# Editing a minibinder against a DUF4375 domain-containing protein

The binder covers a mostly helical surface of the DUF4375 domain-containing protein, where a glycine-rich stretch and an exposed phenylalanine lie among polar and acidic side chains.

Target sequence: MAEVEEVRRRAGLDELHIIWNHAADYGADGEAPEGTPRGIVQLSYLLRFYNSAMGGGLGFAVEVNEPFRLKRAMDAMRYFGLAAHAELVADLVEHDLDGDHAESRQDDLDTLLGPQGEALETAFRVKAAERPADFGLE

Starting minibinder, 88 residues: MKEELLKAVELPPEELQQAMIELKPKIRKVSKKVRDKIKKGPTEKLEKLLKDMDHSIENIEAALERGDIELLKKYVKILADQAEEVES

Here is the predicted structure of the unmutated complex.
């Protein structure tokens, strides 16, 4: 029983990593294919924004992500239960996506994410457990 | 910035990942420089460079997240060329 549950737990983690990697690729390269499960689409919107912001900074992210992509990111944050993150992006929008203002919020974003982005991974795992069909999981 | 990125590519995998973490503030400075140039005089060339840099950055972050060293090296080399173009 315990060994069977551990094998299942490890297999589930491998599936989640595969899903994460697909979503990251979809976000980086364009749009998820038609028919992609809702949760994977939402993760792709989230990761497109966060990877811009983490790699290039928030000032860069608001420049390279068109307003509709920022709205998608905010909606994805709410889907994943990341309300504080969504409010941070709403603040950027309320300041007309000013790059200097966005840069001033970088420490707040880094604090919300944690040193290795733990907040995102945790939110993803929780949502996948709550709504496995949204991720193509049984 | 190009030389620092190309030196990082030559490092063993563990050291490359650490070097990318240490280089992140400098990468953010280069991304700010291209945004500042666009503010002074937007051109199709600069706007394409900005989007191309985002594509590189997106793939670098994704590669770091999954430990894909070959993808990481590929896009760090591309970013190095882009950084040179920004600074030229």

All structures and outcomes here are computed predictions, with nothing measured in a lab.

## K32A

Binder Lys32, in helix 2, forms salt bridges with target Asp100 and Glu103. With alanine there, binding is expected to fall far below that of the start. The variant has no reliable placement on the target, suggesting that this acidic patch needs a positive partner. Lys32 stays.

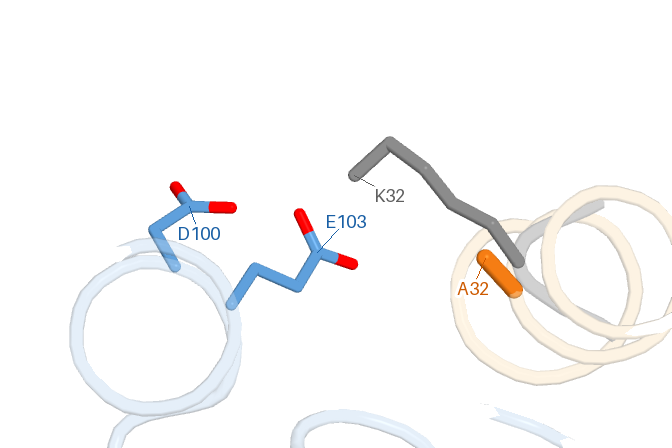
K32A overlaid on the earlier pose, with the old side chain gray, the new one orange, and target Asp100 and Glu103 blue. Each close-up shows one of several predicted models, with close polar atoms joined by dashes; the text goes by what most predictions agree on, which may be fewer bonds.

## D36N

Binder Asp36, also in helix 2, has no steady partner on the target. D36N is thought to leave the binder much less able to bind. Its docking becomes uncertain, which the contacts do not explain, and the edit is dropped.

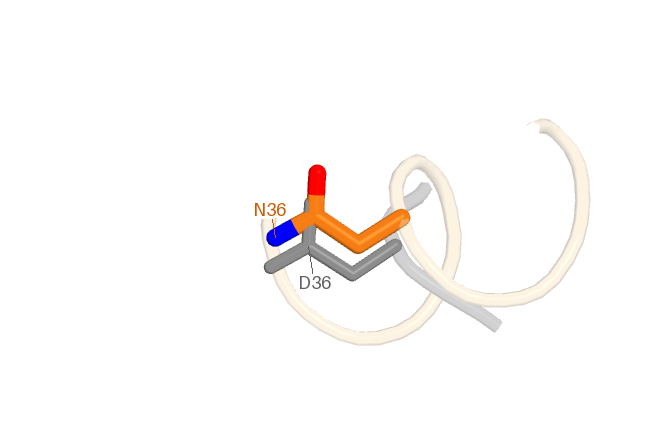
D36N overlaid on the earlier pose, with no target residue near enough to draw.

## M53I

Binder Met53, in helix 3, only grazes target Phe60. The predicted affinity with M53I trails the start by a wide margin. No convincing bound arrangement emerges, perhaps because branched isoleucine disturbs helix packing. Met53 is retained.

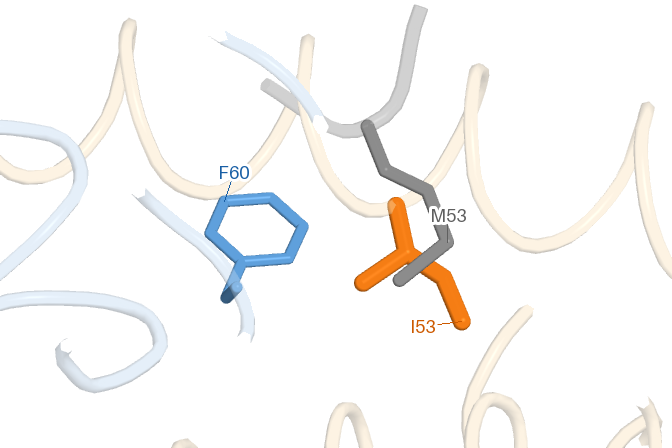
M53I beside target Phe60.

## E65Q

Binder Glu65, in helix 3, hydrogen-bonds to target Trp20. My expectation is that E65Q strengthens binding. Glutamine keeps that bond and adds one to target Asn51, plausibly because its amide can both donate and accept. The edit is carried forward.

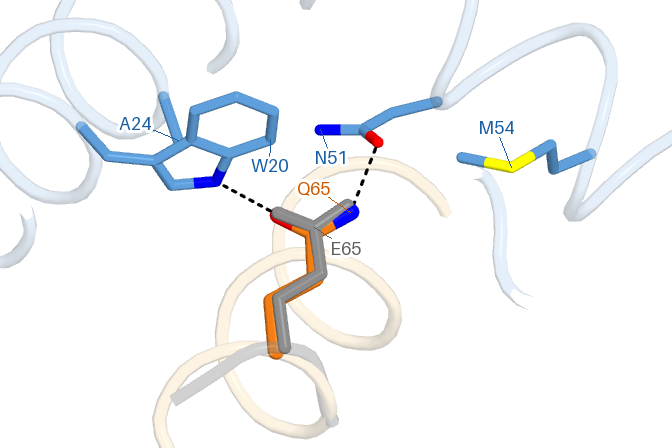
E65Q with target Trp20, Ala24, Asn51 and Met54.

## H55Q

Binder His55, in helix 3, hydrogen-bonds to target Asp29. With H55Q, binding is expected to drop sharply relative to the best design so far. Glutamine loses the bond and merely brushes target Ala28. Binder Arg35 also loses its hydrogen bond to the target Gly59 backbone. These losses may outweigh a new salt bridge between binder Glu58 and target Arg48. His55 stays.

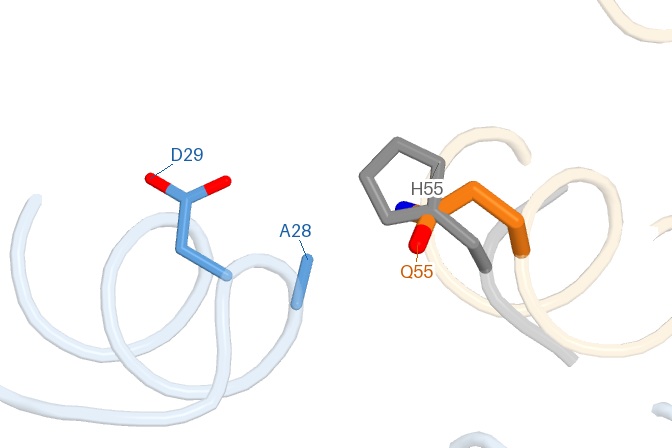
H55Q near target Ala28 and Asp29.

## R28H

Binder Arg28, in helix 2, hydrogen-bonds to the target's Met54 backbone and lies against Gly56 and Gly57. R28H is predicted to leave the binder far less able to bind. The model finds no dependable pose, possibly because histidine is too short and mostly uncharged. The edit is discarded.

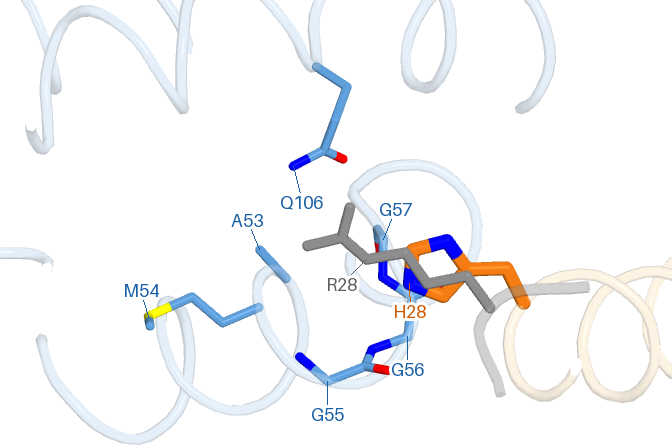
R28H with target Ala53 through Gly57 and Gln106.

## R66H

Binder Arg66, in helix 3, touches target Asn21 and forms a salt bridge with target Asp25. The computed affinity with R66H trails that of the best design so far. Histidine keeps only the Asn21 contact. Elsewhere, binder His55 loses its bond to target Asp29, while binder Glu58 pairs with target Arg48, so the cost may be partly indirect. Arg66 remains.

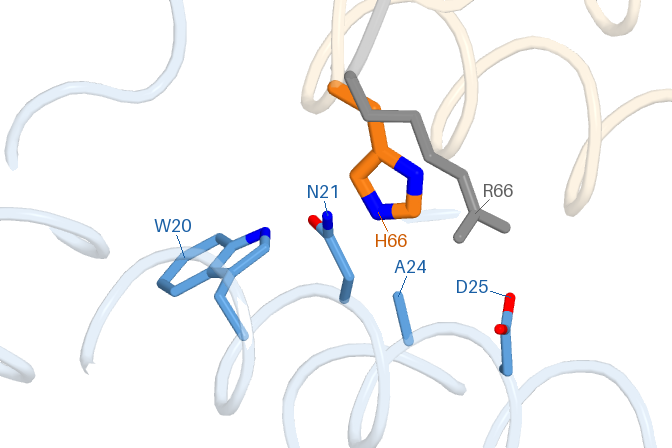
R66H with target Trp20, Asn21, Ala24 and Asp25.

## H55F

This design replaces binder His55, the partner of target Asp29, with a nonpolar ring. My prediction is that H55F weakens binding. Phenylalanine only skims target Ala28. Like glutamine, it gives up the Asp29 bond, which suggests that this bond matters. Histidine is kept.

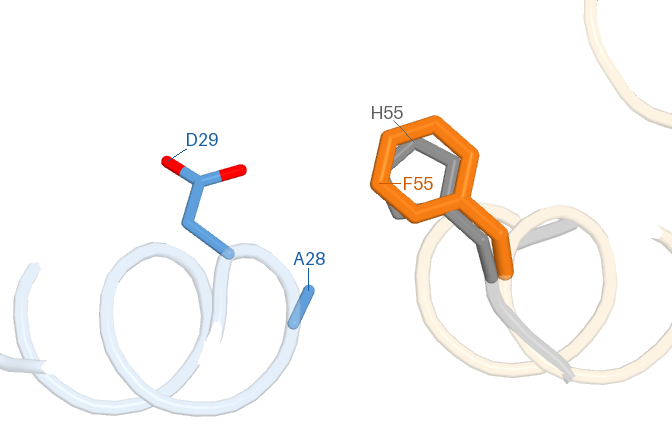
H55F near target Ala28 and Asp29.

## N59E

Binder Asn59, in helix 3, lightly touches target Ala28 and Asp29. Once it becomes glutamate, binding is expected to decrease greatly. The complex is no longer placed with confidence, perhaps because the added negative charge repels Asp29. Asn59 stays.

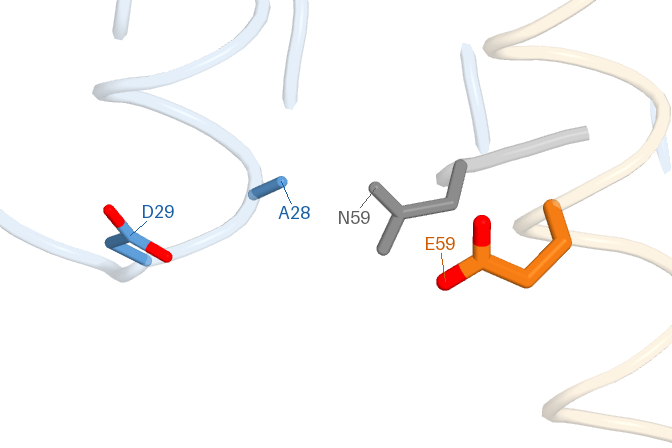
N59E beside target Ala28 and Asp29.

## I38P

Binder Ile38, in helix 2, makes marginal contact with target Glu63. I38P is thought to leave the binder much less able to bind. No clear binding mode survives, probably because proline lacks a backbone amide hydrogen and distorts the helix. The edit is dropped.

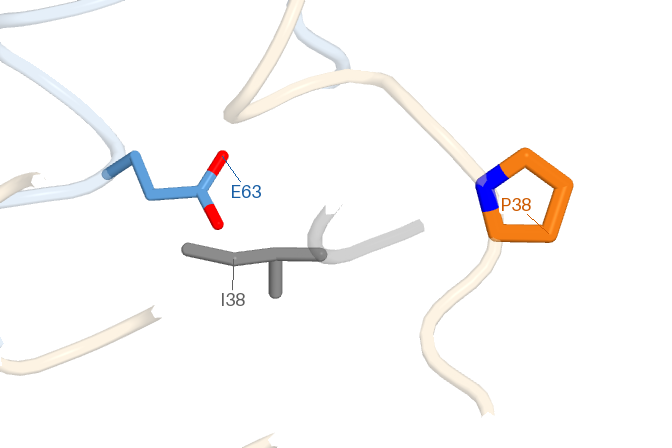
I38P overlaid on the earlier pose, with target Glu63.

## K24R

Binder Lys24, in helix 2, rests against target Met54. The predicted affinity with K24R exceeds that of the best design so far. Arginine keeps that contact and hydrogen-bonds to the backbone of target Pro115, in a loop, likely thanks to its longer reach. The gain comes even though binder Asp54 and Glu58 lose their bonds to target Ser52, and Glu58 leaves target Asn51. The best design so far is now E65Q+K24R.

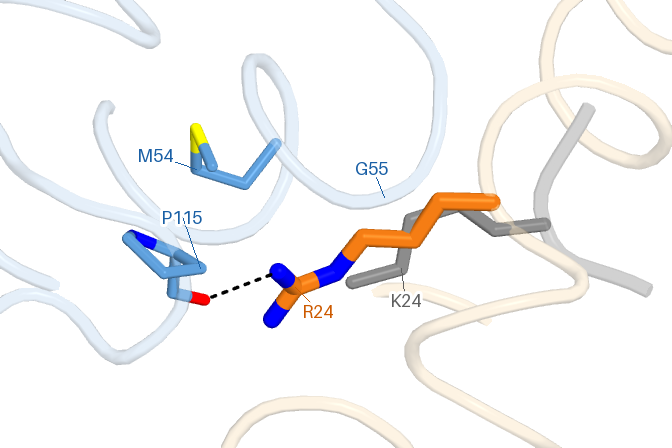
K24R with target Met54, Gly55 and Pro115.

## E58Y

Binder Glu58, in helix 3, now just leans on target Ala28 and Arg48. I expect E58Y to strengthen binding greatly. Tyrosine nestles among target Ala24, Gly27, Ala28, Leu47, Arg48 and Asn51, hydrogen-bonding to the Ala24 and Ala28 backbones. Its ring seems to fill a hollow while its hydroxyl anchors it. Binder Asp54 also regains its bond to target Ser52, and binder Glu61 meets target Met54. The edit is carried forward.

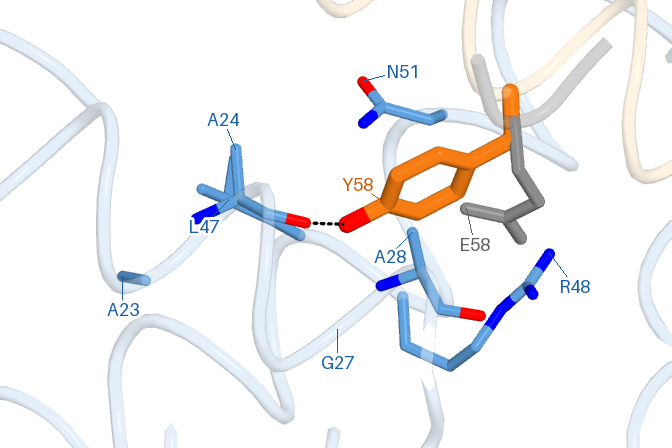
E58Y among target Ala23, Ala24, Gly27, Ala28, Leu47, Arg48 and Asn51.

## I27L

Binder Ile27, in helix 2, scarcely reaches target Gly55. With I27L, binding is expected to stay about level with the best design so far. Leucine makes the same faint contact, so the target probably senses little difference between the isomers. Ile27 stays.

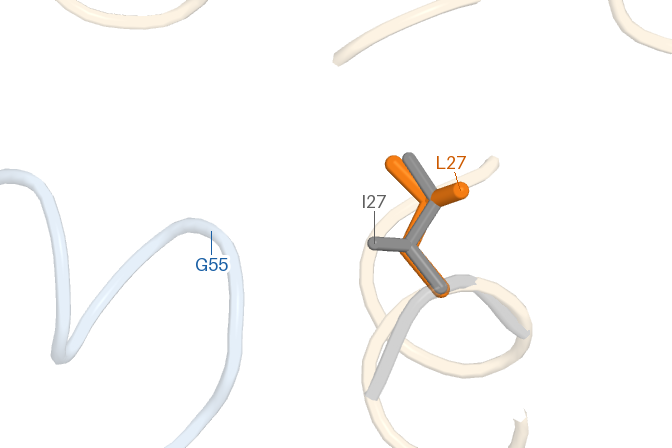
I27L beside target Gly55.

## R28K

Binder Arg28 now bonds to the target's Met54 backbone, contacts its Gly56, Gly57 and Gln106, and forms a salt bridge with its Asp110. R28K is predicted to leave the binder about as able to bind. Lysine lies along target Gly55, Gly56 and Gly57 without either polar link. Given the histidine result, a long, positive side chain may matter more than those particular bonds. Arg28 is retained.

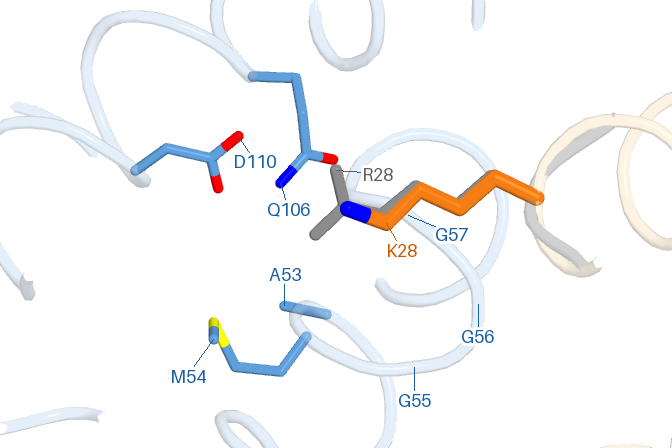
R28K with target Ala53 through Gly57, Gln106 and Asp110.

## R66K

Binder Arg66 still contacts target Asn21 and Asp25. The modelled affinity with R66K roughly equals that of the best design so far. Lysine preserves both the packing and the salt bridge, as its similar length and charge would suggest. The edit is not adopted.

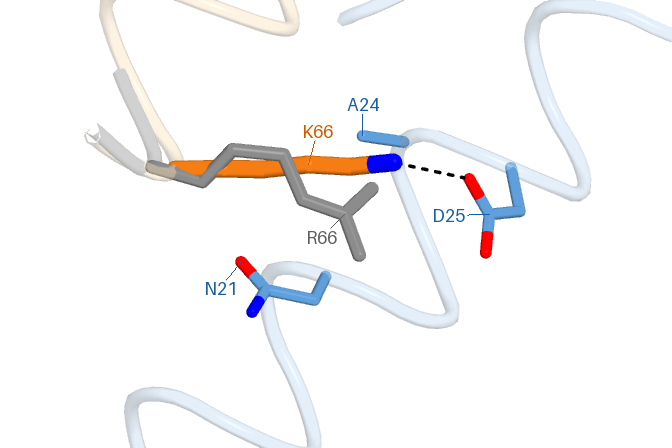
R66K with target Asn21, Ala24 and Asp25.

## R66S

Here a small, neutral serine replaces binder Arg66 opposite target Asn21 and Asp25. My prediction is that R66S leaves binding essentially unchanged. Serine only brushes target His17 and Asn21, so the salt bridge looks dispensable, at least with binder Tyr58 present. The earlier histidine penalty may therefore reflect its knock-on effects or the different background. Arg66 stays.

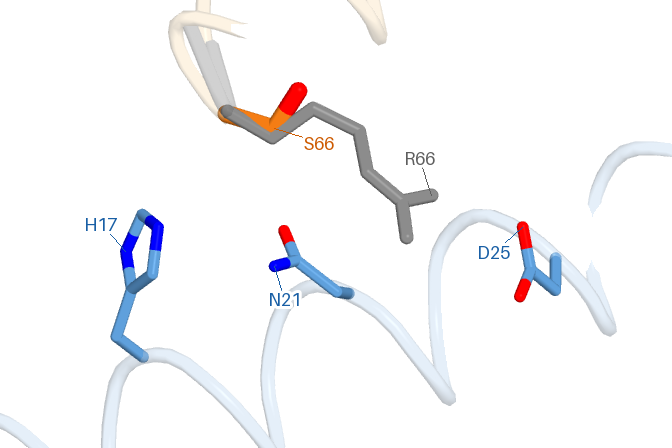
R66S with target His17, Asn21 and Asp25.

## K24R+E58Y+E65Q

The best design overall combines these edits and is predicted to bind far better than the start, with a confidently modelled interface.

Final sequence: MKEELLKAVELPPEELQQAMIELRPKIRKVSKKVRDKIKKGPTEKLEKLLKDMDHSIYNIEAALQRGDIELLKKYVKILADQAEEVES

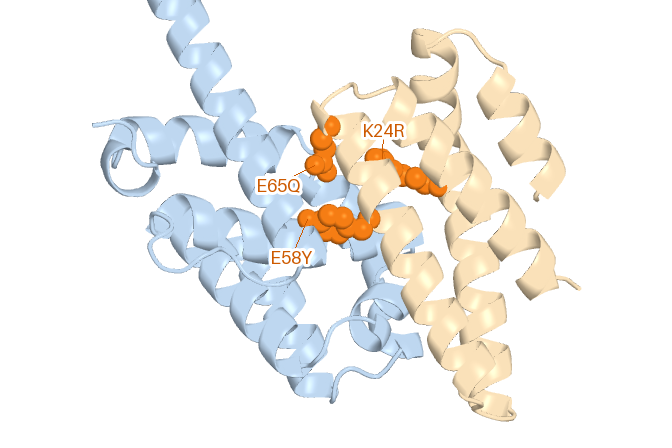
The final complex, with the target pale blue, the binder pale orange and the K24R+E58Y+E65Q side chains as orange spheres.

## What this target wants from a binder

On binder helix 3, the predictions favor tyrosine at 58 to fill the hollow by target Ala24 and Ala28, an amide at 65 to link target Trp20 and Asn51, and histidine at 55. On helix 2 they favor long, positive side chains: arginine at 24 reaching target Pro115, arginine or lysine at 28 over the glycines, and lysine at 32 facing target Glu103. Binder Ser31, Arg35, Leu50, Asp54 and Ile57 surround target Phe60, though no edit tests them.

Binder position 27 tolerates leucine, and 66 tolerates lysine or serine. The predictions disfavor histidine at 28 or 66, alanine at 32, glutamate at 59 and proline at 38. They also disfavor D36N and M53I, so a mild-looking edit with little target contact is not automatically safe.